# Mutating a nanobody against a DUF1036 protein

The target is a DUF1036 domain-containing protein from Bacillales, or possibly one domain of it.

Target sequence: MPFKFRNETNLTVWLAAAFYDPTCSSKWRKQGWFRMAPGQIITLWPGPATYSDVYFFARDTNETRKWEGNEYNVVLPLGYMGFSNGLEYYFDRCWGDPNTEPNKIRRGLIGIRATADDFTYPIR

Starting nanobody, numbered sequentially rather than by an antibody scheme: EVQLQASGGGLVQAGGSLRLSCAASGRTSSTSAMAWFRQAPGKEREFVTAINLKRGQTSYTDSVKGRFTISRDNAKNTVYLEMNSLKPEDTAVYYCATTRGRGFPPGYLDDIYNYWGQGTQVTVSS

Predicted starting complex, target first:
């Protein structure tokens, strides 16, 4: 019953997502960077996807392509810039928690509403 | 593509009142929230208040509750901040901000806002 992303491009795609989490004081969680090889599927969460609003940003390693919107912005932490432009870095925190990393970016999000309990969004 | 114009700042004695305005222009039909933030010299920008433009719910930082009121005029695409019982600690540049989207991230998260006005100075003398 998961919410998933599928990389339908021939690029390595790095994805960050924000989604509802009632355990956060903000009620929202952000996670990334998910590395997606061409054709790869990742699971954002294994529970039911129906009626979820998910916001995401994605790019390839060198940002020759990006999936960026204007349904909110988010600050996304980066790791050491020598490793895939800082994208080889895992974060999982409540939206509103401090971003203590020295490197970070601010990006606009694309909003998705899931239409099924087993939902896959295609990154094209 | 949304432009925000903040105005109404000025010099006021402690205990006094001011009304700030934030007028939005451009592609305003999809905006979902407007907020006021403030920044005093040498301090980080802090949340003051926000209004959800679709549902009308408001939120306030604790230090301004009961003294400040946010309101909107949808016909004018304008949001107001009524500031009463002003204190020297309220001295700051006040910025308005807006965003889009149908989810409900809390308005106090400053990173959600896509569009920012230039700010208006409020100075409260003792």

All structures and binding effects here are computed, not measured.

## Design 1: Asp111Glu

Consider Asp111Glu, which lengthens an acidic side chain in the binder's CDR3 loop. The starting nanobody cannot be placed reliably on the target, so Asp111 has no assignable contacts. Relative to the start, predicted affinity is greatly raised.

Glu111 packs against target Val74 and Val75 and hydrogen-bonds to Trp95 and the Val75 backbone, while its own backbone bonds to target Arg106. The extra methylene probably brings the carboxylate within reach of its partners. This design becomes the baseline, the best so far, on which further mutations are made.

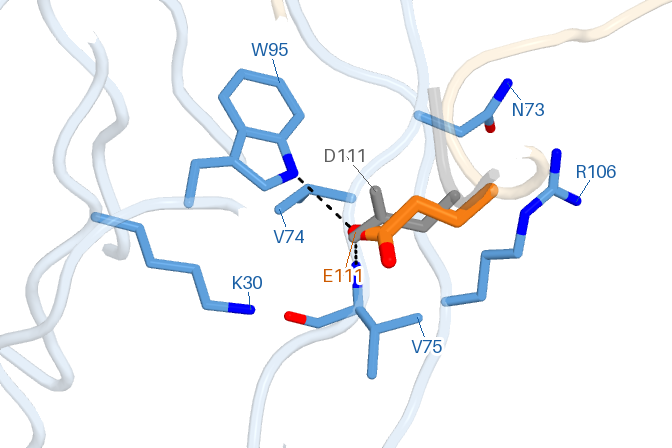
Asp111Glu, with the old side chain gray, the new one orange, and target Lys30, Asn73, Val74, Val75, Trp95 and Arg106 blue. Here and below, any dashes link polar atoms that lie close in one sampled model; the discussion ignores those that don't recur across predictions.

## Design 2: Phe104Asp

Phe104, in CDR3, hydrogen-bonds to target Trp28 through its backbone. With aspartate in its place, the binder is predicted to outperform the baseline.

Asp104 keeps that bond, and the backbone of binder Arg102 gains one to target Tyr72. The phenyl ring had no steady packing against the target, so a small polar residue may suit the position better. The mutation is kept.

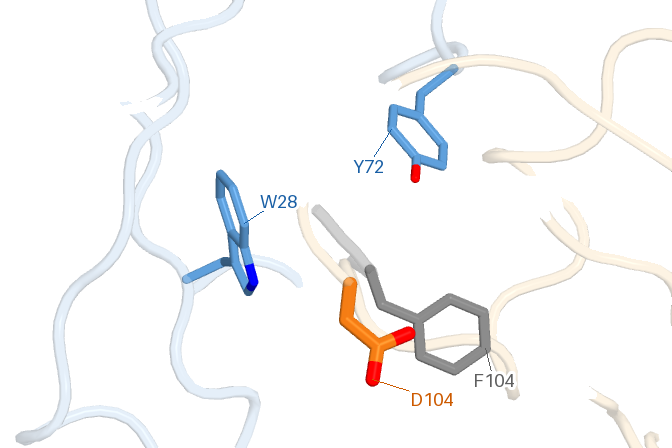
Phe104Asp beside target Trp28 and Tyr72.

## Design 3: Asn114Asp

Binder Asn114, late in CDR3, rests against target Asn70 and hydrogen-bonds to Asn73. As a variant of the baseline, Asn114Asp is a weaker binder in the prediction.

Asp114 retains the Asn73 bond but loses the Asn70 packing. Contacts also shift elsewhere: binder Arg102 gains a salt bridge with target Glu71, while binder Pro105 leaves target Trp28. A neutral amide seems to fit here better than a charge, and Asn114 stays.

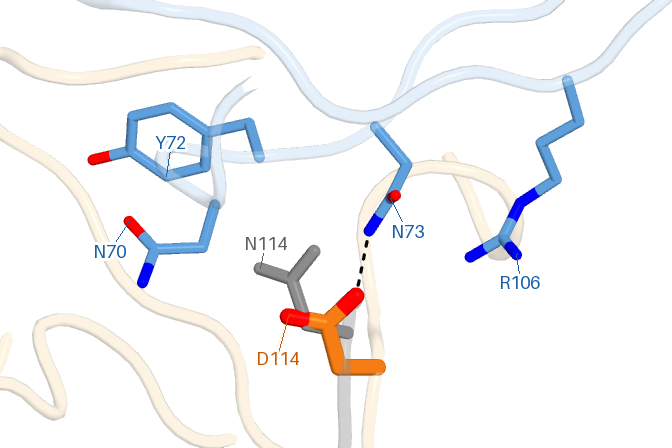
Asn114Asp with target Asn70, Tyr72, Asn73 and Arg106.

## Design 4: Pro105Val

Pro105, in CDR3, sits against an aromatic cluster formed by target Trp28, Tyr72 and Trp95. The computed verdict on Pro105Val is improved binding.

Val105 touches the same rings. Binder Glu111 gains a salt bridge with target Lys30 and packing against Trp95, and binder Arg102 pairs with target Glu71, although Arg102 and its neighbor Arg100 give up other contacts. Valine may preserve the hydrophobic fit while freeing the backbone from proline's ring. It joins the baseline.

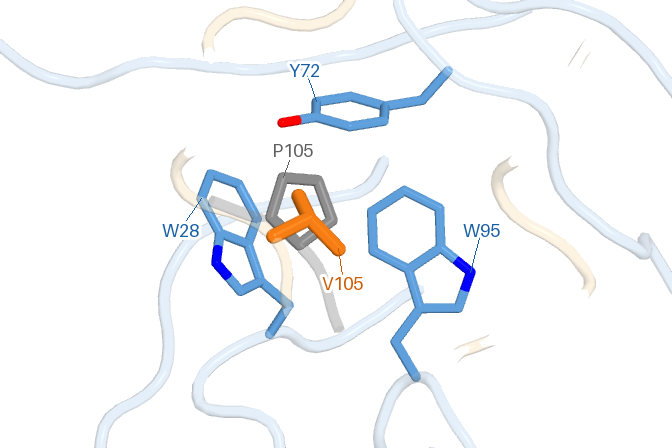
Pro105Val among target Trp28, Tyr72 and Trp95.

## Design 5: Gly103Arg

Gly103, in CDR3, makes a backbone hydrogen bond to target Tyr72. Predicted binding by the Gly103Arg variant trails far behind that of the baseline.

Arg103 keeps the bond, lies against target Trp28, Asp53 and Tyr55, and forms a salt bridge with Asp53. However, it also approaches the positive charge of target Arg113. Repulsion, or loss of a backbone shape that glycine permits, may outweigh the added contacts. Gly103 stays.

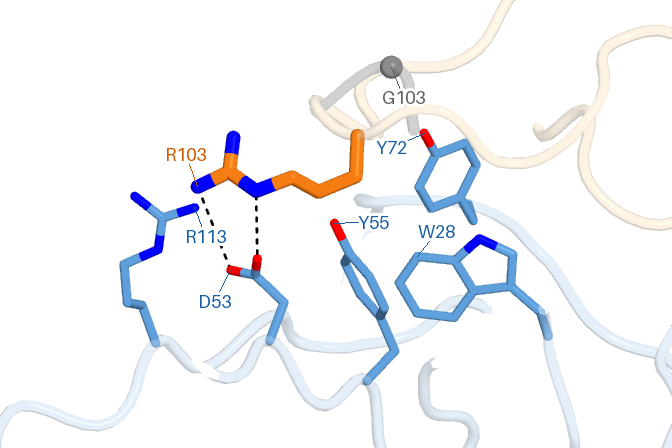
Gly103Arg with target Trp28, Asp53, Tyr55, Tyr72 and Arg113.

## Design 6: Ile112Leu

Consider Ile112Leu in CDR3, where isoleucine packs against target Tyr72 and Trp95 and pairs backbone to backbone with Asn73. Relative to the baseline, predicted affinity is sharply lowered.

The variant has no dependable placement on the target. Leucine is the same size, but isoleucine branches closer to the backbone and favors an extended conformation, which may support pairing with the target strand. Ile112 is retained.

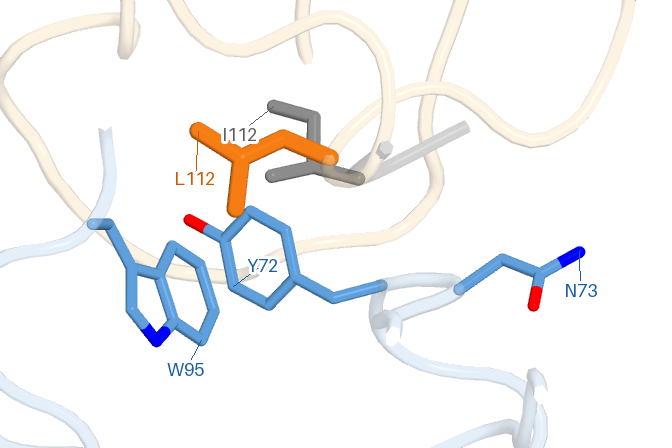
Ile112Leu with target Tyr72, Asn73 and Trp95.

## Design 7: Gly103Leu

Binder Gly103, whose backbone bonds to target Tyr72, now receives an uncharged, hydrophobic side chain. Assessed with Gly103Leu, the binder is expected to underperform the baseline by a wide margin.

No reliable binding arrangement emerges. Since arginine and leucine both cost so much, charge alone is an unlikely explanation. The loop probably needs glycine's small size or flexibility, and glycine remains.

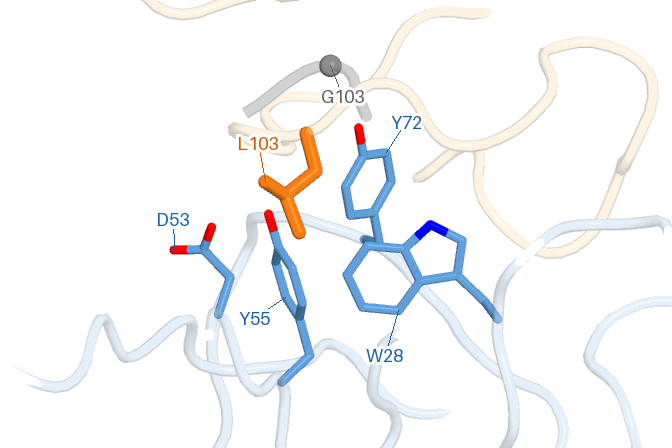
Gly103Leu with target Trp28, Asp53, Tyr55 and Tyr72.

## Design 8: Tyr115Ile

Tyr115, at the end of CDR3, only grazes target Asn70. As a variant of the baseline, Tyr115Ile is predicted to be about as effective a binder.

Ile115 makes no lasting target contact. Binder Thr99 and Asn114 lose bonds to the target Tyr72 backbone, while binder Arg100 gains one, and binder Tyr108 and Leu109 reach target Ser26. These shifts may roughly cancel. The baseline keeps Tyr115.

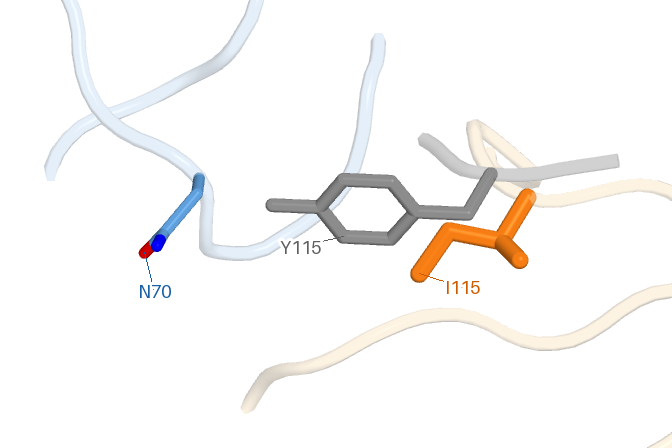
Tyr115Ile near target Asn70.

## Design 9: Tyr113Arg

The binder's Tyr113, also in CDR3, lightly brushes target Asn73. For Tyr113Arg, the computed verdict is much worse binding.

The complex can no longer be modelled with confidence, which the loss of so faint a contact does not explain. Perhaps tyrosine supports the loop's own shape. The mutation is dropped.

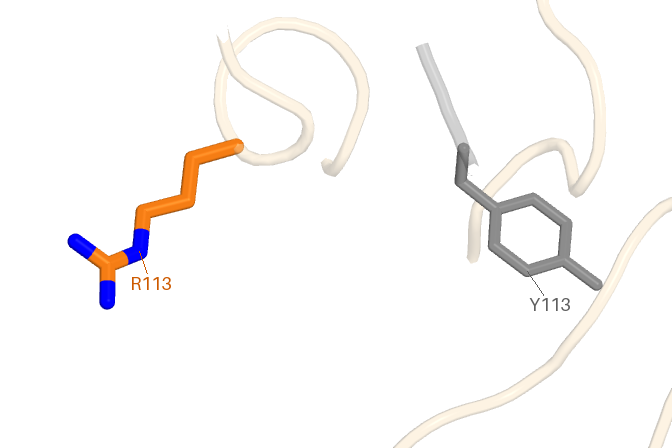
Tyr113Arg laid onto the earlier design's pose, with no target residue close enough to draw.

## Design 10: Arg100Asn

Arg100, early in CDR3, leans against target Asn70. Modelled binding by the Arg100Asn variant surpasses that of the baseline.

Asn100 keeps the packing and adds hydrogen bonding to Asn70, including a link between the backbones. A short amide probably matches this polar loop residue better than a long, charged side chain. Asn100 is carried forward.

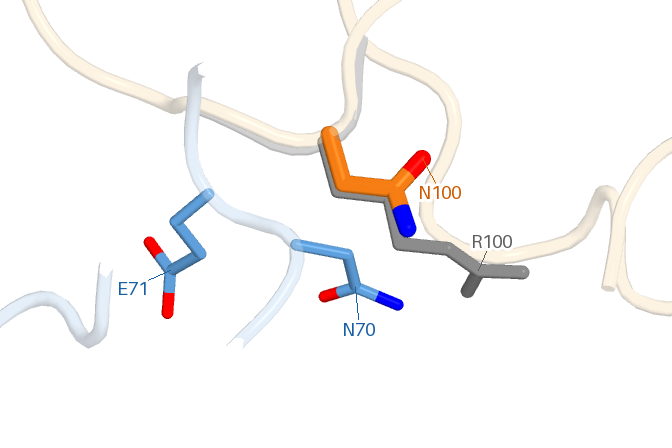
Arg100Asn beside target Asn70 and Glu71.

## Design 11: Pro106Tyr

Consider Pro106Tyr, which replaces a CDR3 proline resting on target Ser26. Relative to the baseline, expected affinity is greatly lowered.

Tyr106 finds no steady partner. The backbone bonds from binder Asn100 to target Asn70 and from binder Glu111 to target Asn73 also disappear. Such distant losses suggest that proline helps shape the whole loop, and it stays.

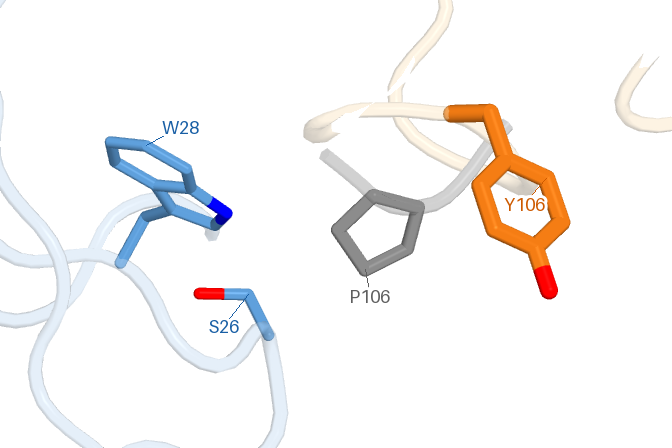
Pro106Tyr with target Ser26 and Trp28.

## Design 12: Ala33Val

Ala33 lies in CDR1 and has no persistent contact with the target. With Ala33Val, the binder is predicted to perform much like the baseline.

Val33 does not engage the target either, so the added bulk probably falls outside the interface. The mutation is not adopted.

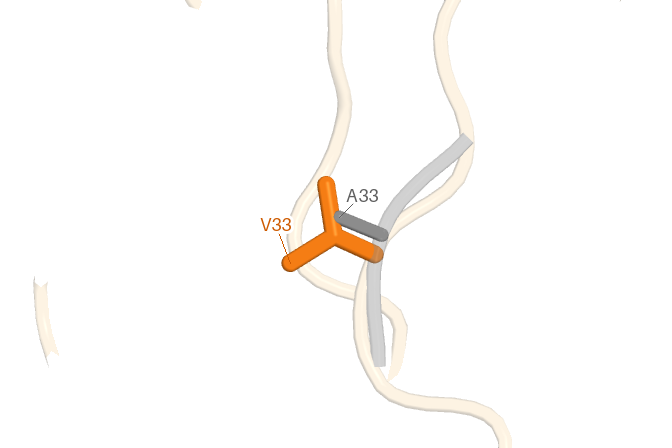
Ala33Val, with no target residue near enough to be shown.

## Design 13: Gly107Phe

Gly107 sits in the middle of CDR3 without a steady target partner. As a variant of the baseline, Gly107Phe is computed to be a far weaker binder.

Phe107 packs against target Tyr72, and some new hydrogen bonds appear along the loop. Yet binder Asn100 loses its backbone pairing with target Asn70, and binder Glu111 its backbone bond to target Asn73. Accommodating the ring may distort the loop. Gly107 stays.

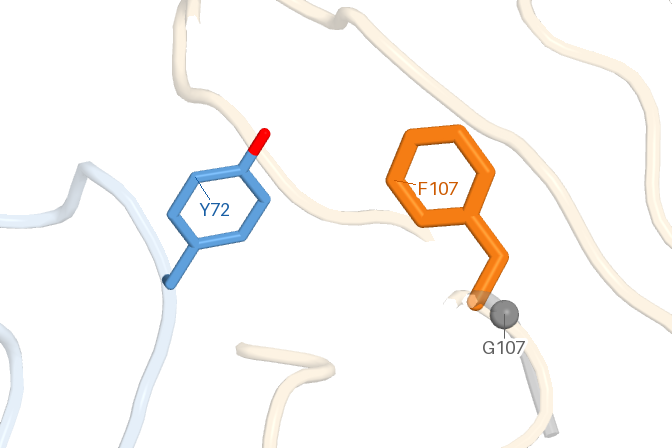
Gly107Phe beside target Tyr72.

## Design 14: Arg102Lys

Arg102, in CDR3, forms a salt bridge with target Glu71 but also lies against the like-charged target Arg113. Predicted binding by the Arg102Lys variant resembles that of the baseline.

Lys102 only skims target Tyr55, Glu71 and Tyr72. Giving up an attraction and a repulsion together may leave little net change. The baseline keeps arginine.

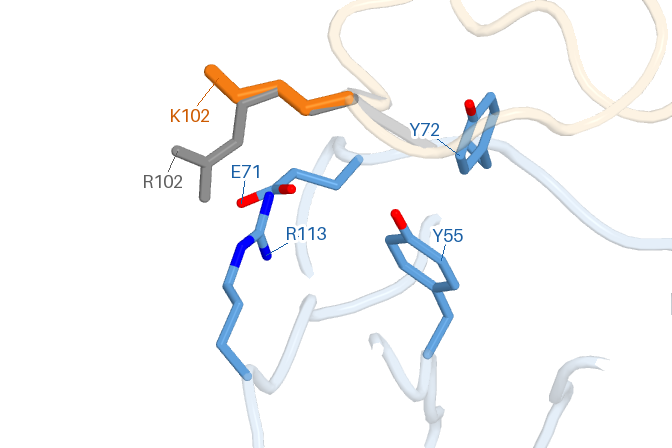
Arg102Lys with target Tyr55, Glu71, Tyr72 and Arg113.

## Design 15: Val105Pro

Binder Val105 contacts target Trp28, Tyr72 and Trp95, and this mutation restores the original proline, now with Asn100 present. The predicted verdict on Val105Pro is greatly worsened binding.

Pro105 meets the same rings, but the backbone pairing of binder Asn100 with target Asn70 is lost, as is the bond from binder Glu111 to target Asn73. Binder Arg102 switches its salt bridge from target Glu71 to Asp53. As in Design 4, valine's advantage seems to lie in how the surrounding loop settles. Val105 stays.

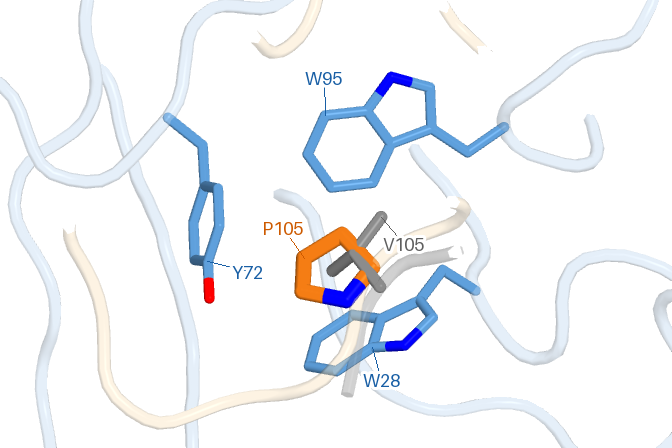
Val105Pro among target Trp28, Tyr72 and Trp95.

## Design 16: Tyr115Arg

Consider Tyr115Arg, which puts a positive charge where the binder makes glancing contact with target Asn70. Relative to the baseline, predicted affinity is lowered.

Arg115 has no stable target contact. Binder Thr99 loses its hold on target Tyr72, and binder Asn100 trades its backbone pairing with target Asn70 for other contacts. Because isoleucine was tolerated here, arginine's charge or length is a likelier cause than removal of the ring. Tyr115 remains.

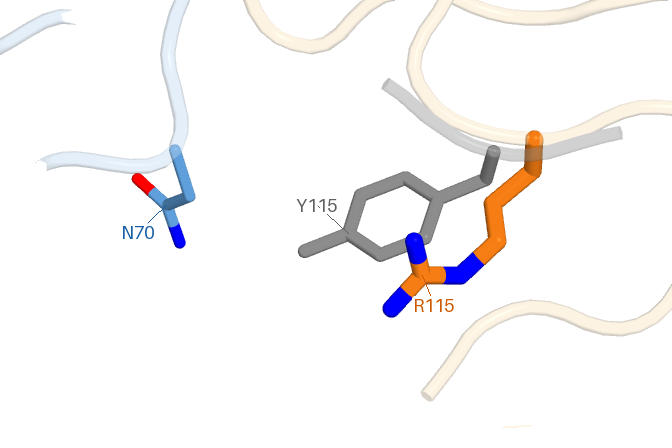
Tyr115Arg near target Asn70.

## Asp111Glu + Phe104Asp + Pro105Val + Arg100Asn

The best design overall is Design 10, which carries these four CDR3 mutations. It is predicted to bind far better than the starting nanobody, with a confidently modelled interface.

Final sequence: EVQLQASGGGLVQAGGSLRLSCAASGRTSSTSAMAWFRQAPGKEREFVTAINLKRGQTSYTDSVKGRFTISRDNAKNTVYLEMNSLKPEDTAVYYCATTNGRGDVPGYLDEIYNYWGQGTQVTVSS

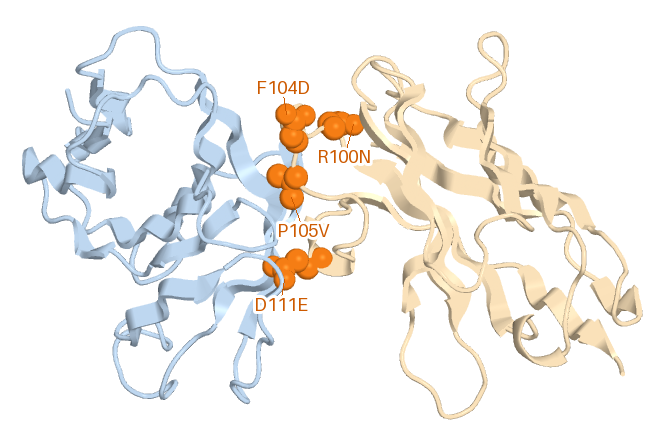
The whole final complex, with the target pale blue, the binder pale orange, and side chains that differ from the start as orange spheres.

## What this target wants from a binder

The predictions favor a CDR3 that hydrogen-bonds along the target from Asn70 to Val75 and covers the aromatic cluster of Trp28, Tyr72 and Trp95. For the cluster, they favor the beta-branched hydrophobic binder residues Val105 and Ile112, with Leu109 also touching Trp95.

For the polar contacts, they favor neutral amides at binder positions 100 and 114, near target Asn70, alongside binder Thr99 on target Tyr72. At binder position 111 they favor glutamate, which reaches target Lys30, Trp95, Asn99 and the Val75 backbone. Aspartate is preferred to phenylalanine at 104, while lysine at 102, valine at 33 and isoleucine at 115 make little predicted difference.

The predictions argue against large side chains in place of binder Gly103, Pro106 or Gly107, and against proline at 105, leucine at 112, aspartate at 114 and arginine at 113 or 115. Preserving the loop's shape and backbone hydrogen bonds appears to matter more than adding side-chain contacts.